User: The target is a bacterial DUF523 domain-containing protein.

Target sequence: MEKILVSACLLGTPVRYDGRAKRVDDRLLARWRAEGRLVPFCPEVSGGLAVPRPPAEIVGSGPSRDGASVLDGTAKVVTGSGTDVTEAFVRGAHLALEAAQRAGARLAVLKEGSPSCASRRVYDGTFSGRSTPGQGVTTALLERAGIRVFNEDELESAAVYLTQLEGRSKS

Starting binder: MKKTYKELYEYLEEKAKGYSEEDQKLVFMLRYAREQDGDDLEEEVDFEHFEYYVKGMVDYYSKENVENVLKLIEKFRQ

Predicted structure:
């Protein structure tokens, strides 16, 4: 059966930067949990960040300022207080990839809006609420390794992809 | 009377004008973090949780900055 790497906070684990969870009450997640598919993971905490912590954004001077540029060394992850937390984010991304690979997961459901887990948009590093298209550090690494990433608003798309993966495992 | 996050942030921002630039930056970050999450600012303040979060900022801001903000929160709460 296909496994799914999931941001731990979406399942109710209080590991968000403010010590809260962002539990998603969705029938698909409940079904996947009952089926034993879910592999919970928090890249930021696993990478060494504390709870609580201030928000962080990706900052850089290059043409791209998202998770891929952090992995390539051309951007940083910085807290609103100015603390450089890049190493923790990169370490957490690699630990997430290792967890996904160990479980054989070919898709992930990660929390949108984080500089680690964002799948579609990232804050632009100005701490002003503005975002641009882009991916978090963990998302970029997982997708480079062929693991498709969905966010909590894309659970039906994740279900379609899951069905496609299991259909390809046909007799 | 219900005390909302909007009222708390407005109070903190106004009172912090008489404080250091660093105190004002901490106040800004507290509001930014909640707004970035899309939280409803008309919600009643969970003071225990909010103070827990502020206390945790000591590793990123100075102890004096944290204590100044906690003192303002206590005055607002009264």
């Amino acid at each position: 059966m296909e496994k799914i790497l999931v941001s731990a906070c979406l399942l109710g684990t209080p590991v968000r930067y403010d010590g809260r969870a962002k539990r998603v009450d969705d029938r698909l997640l409940a079904r996947w949990r009952a089926e034993g598919r879910l592999v919970p993971f928090c890249p930021e905490v696993s990478g060494g960040l504390a709870v609580p912590r201030p928000p962080a954004e990706i900052v850089g001077s290059g043409p791209s300022r998202d998770g891929a540029s952090v992995l390539d060394g051309t951007a940083k992850v910085v807290t609103g207080s100015g603390t450089d937390v890049t190493e923790a984010f990169v370490r957490g991304a690699h630990l997430a990839l290792e967890a996904a690979q160990r479980a054989g997961a070919r898709l992930a459901v990660l929390k949108e809006g984080s500089p680690s887990c964002a799948s579609r948009r990232v804050y632009d590093g100005t701490f002003s609420g503005r975002s641009t298209p882009g991916q978090g550090v963990t998302t970029a690494l997982l997708e480079r390794a062929g693991i498709r990433v969905f966010n909590e608003d894309e659970l039906e798309s994740a279900a379609v992809y899951l069905t496609q993966l299991e259909g390809r495992s046909k007799s | 009377m219900k005390k909302t996050y909007k009222e708390l942030y407005e109070y903190l921002e106004e009172k912090a004008k008489g404080y250091s630039e660093e105190d004002q930056k901490l106040v800004f970050m507290l509001r930014y973090a909640r707004e970035q999450d899309g939280d409803d600012l008309e919600e009643e303040v969970d003071f225990e949780h909010f103070e827990y979060y502020v206390k945790g900022m000591v590793d990123y801001y100075s102890k004096e900055n944290v204590e100044n903000v906690l003192k303002l929160i206590e005055k607002f709460r009264q």

All structures and binding effects discussed here are computed predictions rather than measurements.

True or false: the binder's Y60M variant binds less tightly than the starting design.

Expert: True, it is predicted to bind far less tightly. Y60, in the binder's third helix, rests against target R53, P54, T79 and T83. With methionine, no reliable complex emerges, suggesting that a thin, flexible chain cannot replace the flat ring.

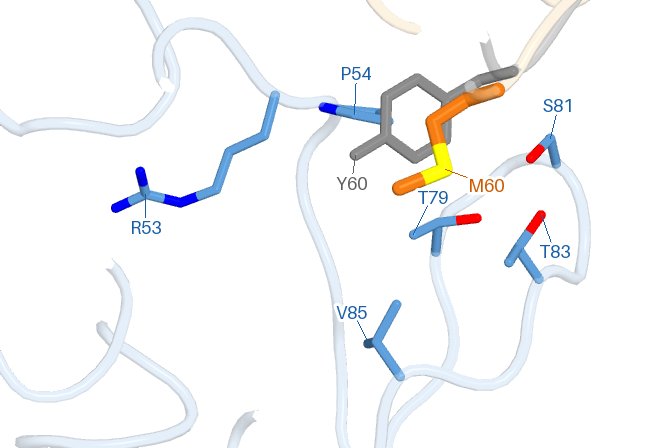
Y60M beside target R53, P54, T79 and T83, with the old side chain gray, the new one orange and target residues blue. Only one of the repeated predictions is pictured each time, with dashes for its possible hydrogen bonds; a bond that most other predictions lack is treated as absent in the text.

User: Up, down or flat: how does Y60W affect binding?

Expert: Up, in the prediction. Tryptophan keeps all four of tyrosine's partners and also reaches target V85, so its larger ring probably covers this patch more fully. This becomes the best design so far.

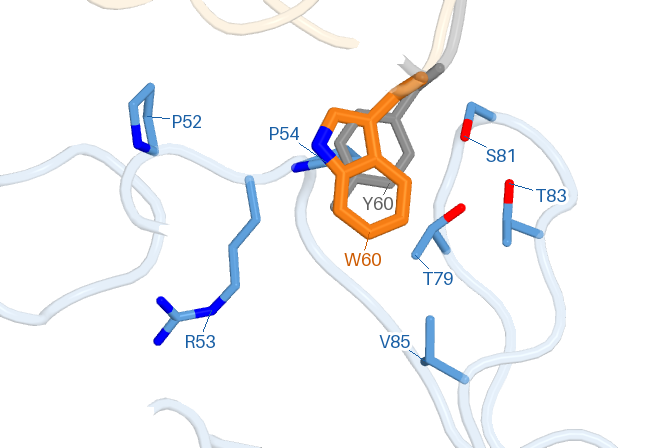
Y60W with target R53, P54, T79, T83 and V85.

User: Would W60I bind better or worse than the best design so far?

Expert: Far worse, as modelled. The contacts of W60 give way to an uncertain binding position. Isoleucine and methionine are both hydrophobic, so the patch seems to need a broad aromatic face as well. W60 stays.

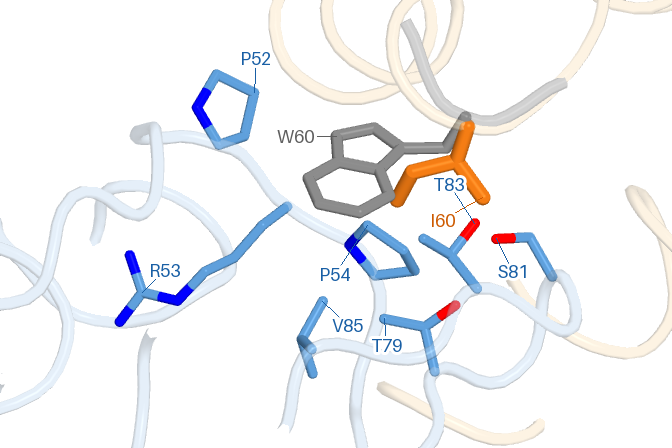
W60I, overlaid on the earlier design's pose, near target R53, P54, T79 and V85.

User: Is Q36R favourable or unfavourable for binding?

Expert: Favourable, by prediction. Q36, in the binder's second helix, hydrogen-bonds to target E57. Arginine makes that a salt bridge, adds a hydrogen bond to the backbone of target A56 and keeps the contacts with target Y123. Its reach and positive charge plausibly suit this acidic spot, and R36 is carried forward.

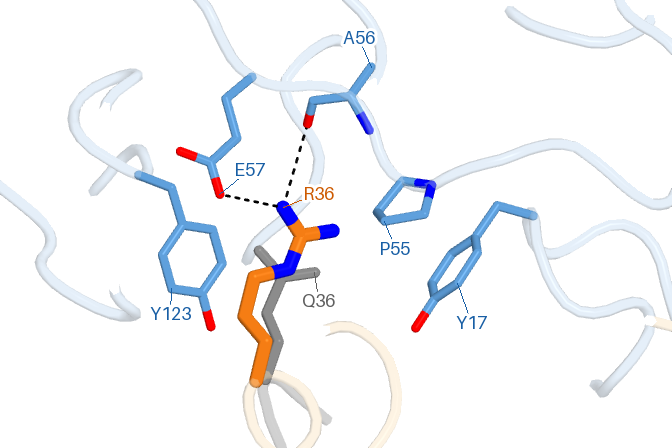
Q36R with target A56, E57 and Y123.

User: True or false: Y52F with Y61K binds less tightly than the best design so far.

Expert: True, predicted binding weakens. In the third helix, F52 keeps tyrosine's contact with target P52 and adds V51. In the following loop, K61 loses the packing that Y61 has against target S81. The lost ring may be the cost, but the changes are not separated, and neither is kept.

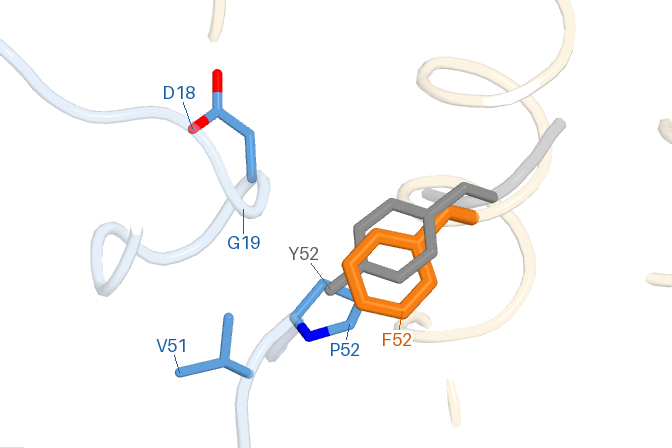
Y52F with target V51 and P52.

User: Does A33L send binding up, down or leave it flat?

Expert: Sharply down, in the model. A33, in the second helix, sits against target Y17 and P55. Leucine still touches both but loses the backbone hydrogen bond to Y17, while binder R36 loses its hydrogen bonds to target A56 and Y123. Extra bulk may push the helix out of place, so alanine stays.

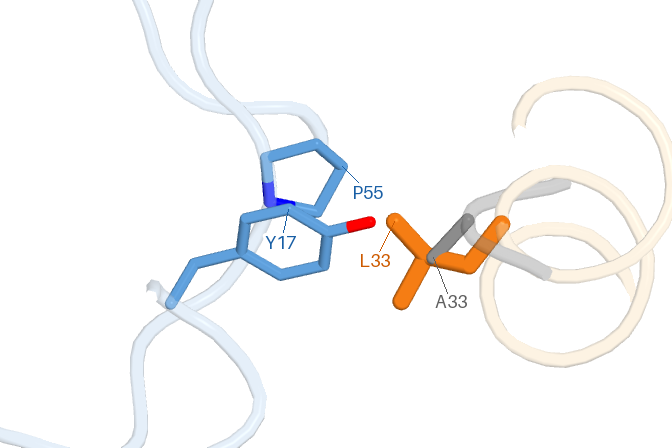
A33L with target Y17 and P55.

User: Would F28N, D37N and Y52R together bind better or worse?

Expert: Worse, the prediction says. D37, in the second helix, forms salt bridges with target R16 and R20 and contacts Y17, whereas neutral N37 has only a hydrogen bond to R16. N28 loses a faint contact with target F127, and R52 only grazes target P52. Lost charge pairing and lost packing could both contribute. None is kept.

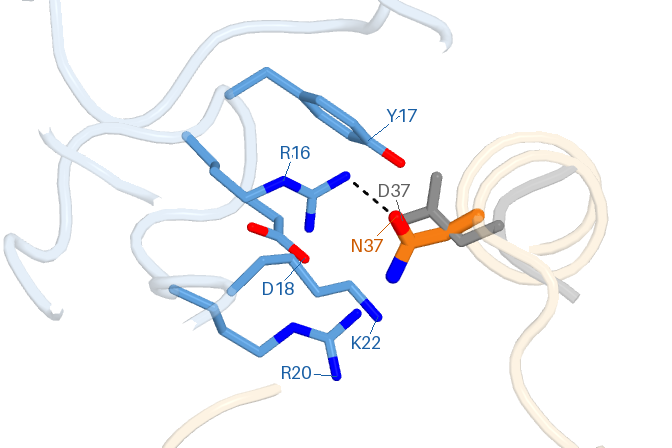
D37N with target R16, Y17 and R20.

User: Is F28Y with D37E favourable or unfavourable?

Expert: The pair is predicted to be favourable. F28, in the second helix, only brushes target F127, but tyrosine's hydroxyl can hydrogen-bond to that residue's backbone. The longer E37 trades the salt bridges with target R16 and R20 for one with K111, while packing against R16 and Y17. Either change could explain the gain, and both are carried forward.

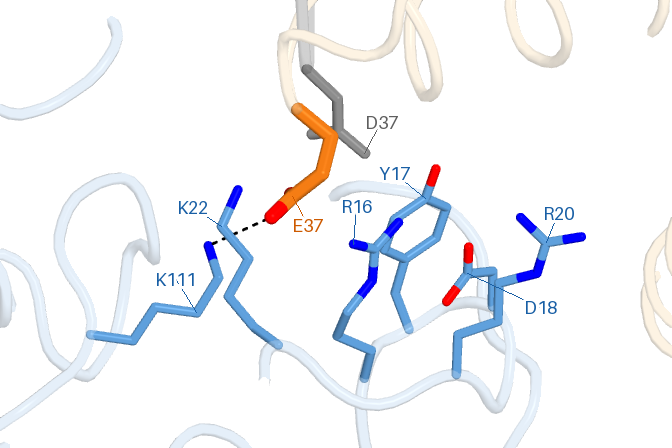
D37E with target R16, Y17, R20 and K111.

User: True or false: A33W binds less tightly than the best design so far.

Expert: True, as computed. Tryptophan adds target R53 and P54 to alanine's partners, yet loses the backbone hydrogen bond to target Y17. Both larger residues fare worse than alanine, suggesting that a close approach matters more here than extra contacts. A33 stays.

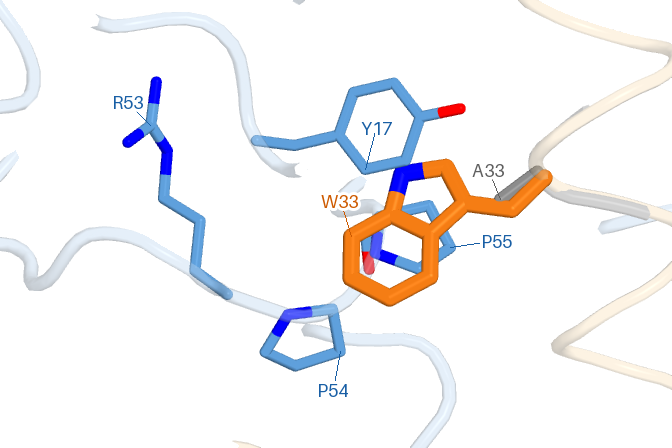
A33W with target Y17, R53, P54 and P55.

User: Up, down or flat for R34A, Y52W and Y61F together?

Expert: Predicted binding goes up. R34A removes a positive charge in the second helix near target R20, probably easing repulsion. W52 spreads over target G19 and V51 as well as P52, and F61 keeps tyrosine's packing against target S81. No single change can take the credit, and all three enter the best design so far.

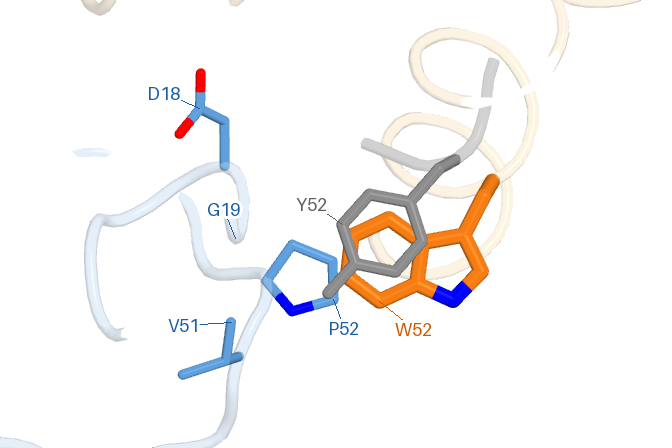
Y52W with target G19, V51 and P52.

User: Would K25I bind better or worse?

Expert: Neither; the predictions are about the same. K25, in the second helix, only skims target G80 and S81, and isoleucine skims G80 alone. So marginal a contact seems indifferent to this swap of charge for hydrophobicity. K25 stays.

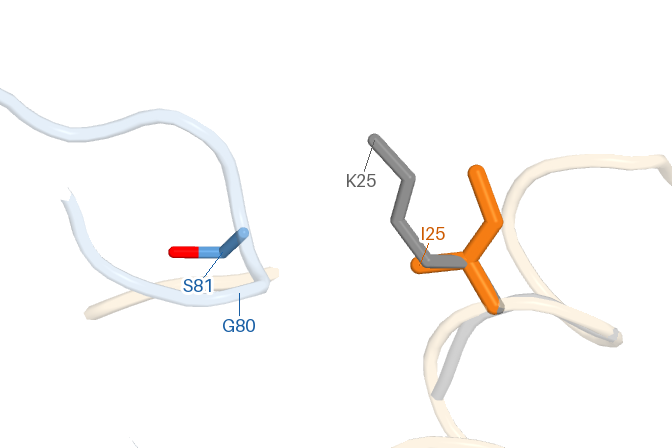
K25I near target G80 and S81.

User: Are R36L, G38Y and M57E together favourable or unfavourable?

Expert: Strongly unfavourable, in the model. L36 still touches target Y123 but loses arginine's salt bridge to target E57 and its contacts with A56 and P55. In the third helix, M57 lies against target P52, R53 and P54, while glutamate barely reaches the last two. Loop residue Y38, like glycine, hardly meets target K22. The losses at 36 and 57 are the likely causes, and the set is dropped.

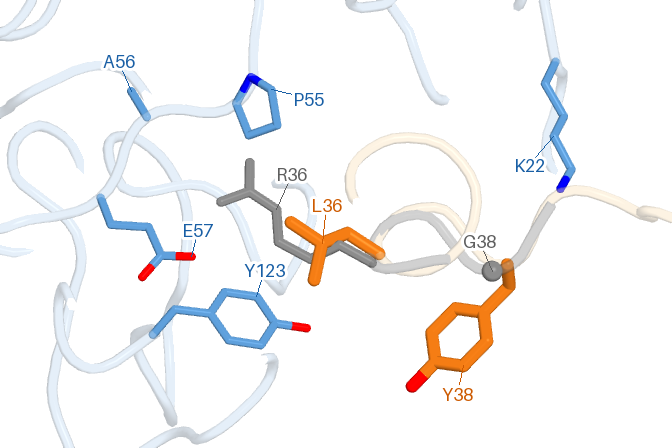
R36L and G38Y with target K22, P55, A56, E57 and Y123.

User: True or false: Y5F, K25S and Y32P together bind less tightly than the best design so far.

Expert: True, predicted binding is far weaker, with no dependable placement of the binder. Y5, in the first helix, and K25 are peripheral. Y32, however, hydrogen-bonds to target E57 and the G129 backbone and lies against F127 and S128. Proline removes that ring and can disrupt the second helix, making it the main suspect, though it is not tested alone. None is kept.

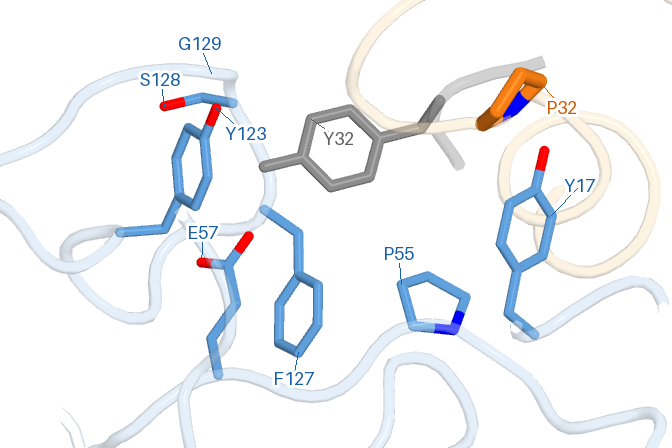
Y32P, overlaid on the earlier design's pose, near target E57, F127, S128 and G129.

User: Up, down or flat for M57A with F61G?

Expert: Down, by prediction. A57 keeps only target R53 of methionine's three partners, and G61 loses target S81. Binder W60 also slips off target R53 and T79, while binder D59 gains contacts with target P54 and T79. The two larger side chains may help seat W60, and both stay.

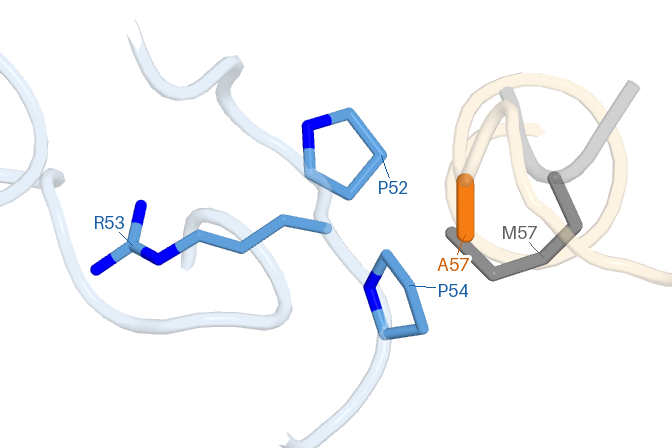
M57A with target P52, R53 and P54.

User: Would F61Y bind better or worse?

Expert: Neither; modelled binding is about equal. Both rings rest against target S81, so the hydroxyl seems unimportant. This also suggests that the earlier three-change gain comes mainly from R34A, Y52W or both. F61 stays.

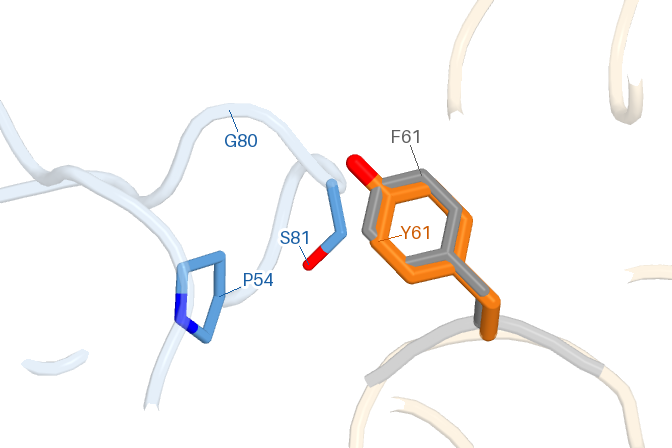
F61Y with target P54, G80 and S81.

User: Is D39R favourable or unfavourable?

Expert: Unfavourable, as predicted. D39, in the loop after the second helix, forms salt bridges with target R16 and R20 and hydrogen-bonds to Y17. Arginine loses these and sets a positive charge against R20. Binder E37 and E43 also lose their salt bridges to target K111 and R20. This basic patch appears to prefer an acid, despite target D18 nearby, so D39 stays.

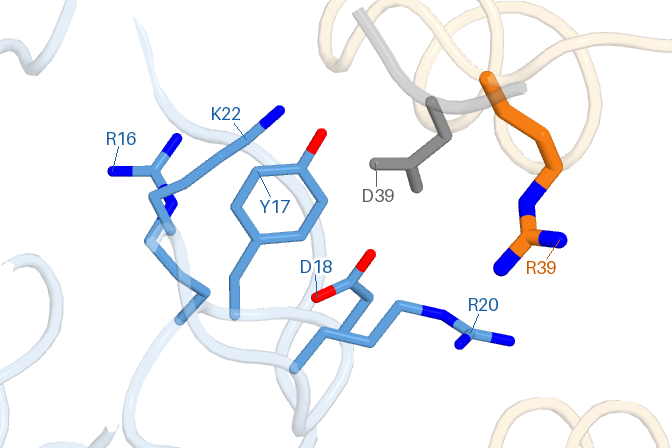
D39R with target R16, Y17, D18 and R20.

User: Which design is best overall, and what does this target want from a binder?

Expert: The best design carries F28Y, R34A, Q36R, D37E, Y52W, Y60W and Y61F. It is predicted to bind far better than the start, with a confidently modelled interface.

Final binder: MKKTYKELYEYLEEKAKGYSEEDQKLVYMLRYAAEREGDDLEEEVDFEHFEWYVKGMVDWFSKENVENVLKLIEKFRQ

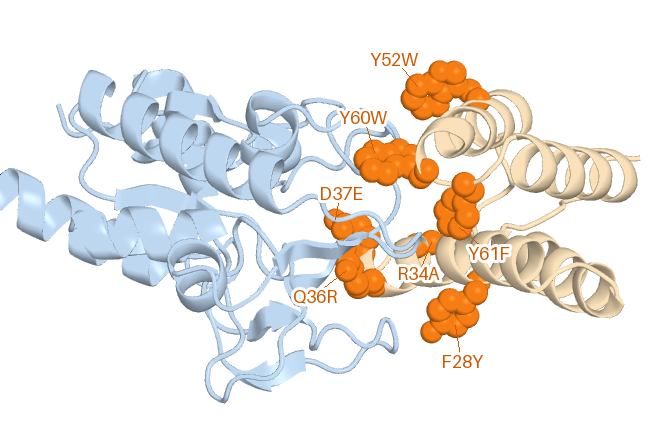
The whole final complex, with the target pale blue, the binder pale orange and side chains that differ from the start as orange spheres.

The predictions favour an interface carried by the binder's second and third helices. Single changes give the clearest lessons. Position 60 wants a broad aromatic, preferably tryptophan, over target R53, P54, T79, T83 and V85. Position 36 favours arginine facing target E57, position 33 a small alanine against target Y17 and P55, and position 39 an acid beside target R16 and R20.

Grouped changes point less firmly to tyrosines at 28 and 32 near target F127, alanine at 34, glutamate at 37 toward target K111, and tryptophan at 52 and methionine at 57 along the target's stretch from V51 to P54. Either phenylalanine or tyrosine serves at 61, and position 25 tolerates isoleucine.

The predictions argue against aliphatic residues at 60, bulk at 33 and positive charge near target R20, and probably also against proline in the second helix or trimming the side chains at 57 and 61.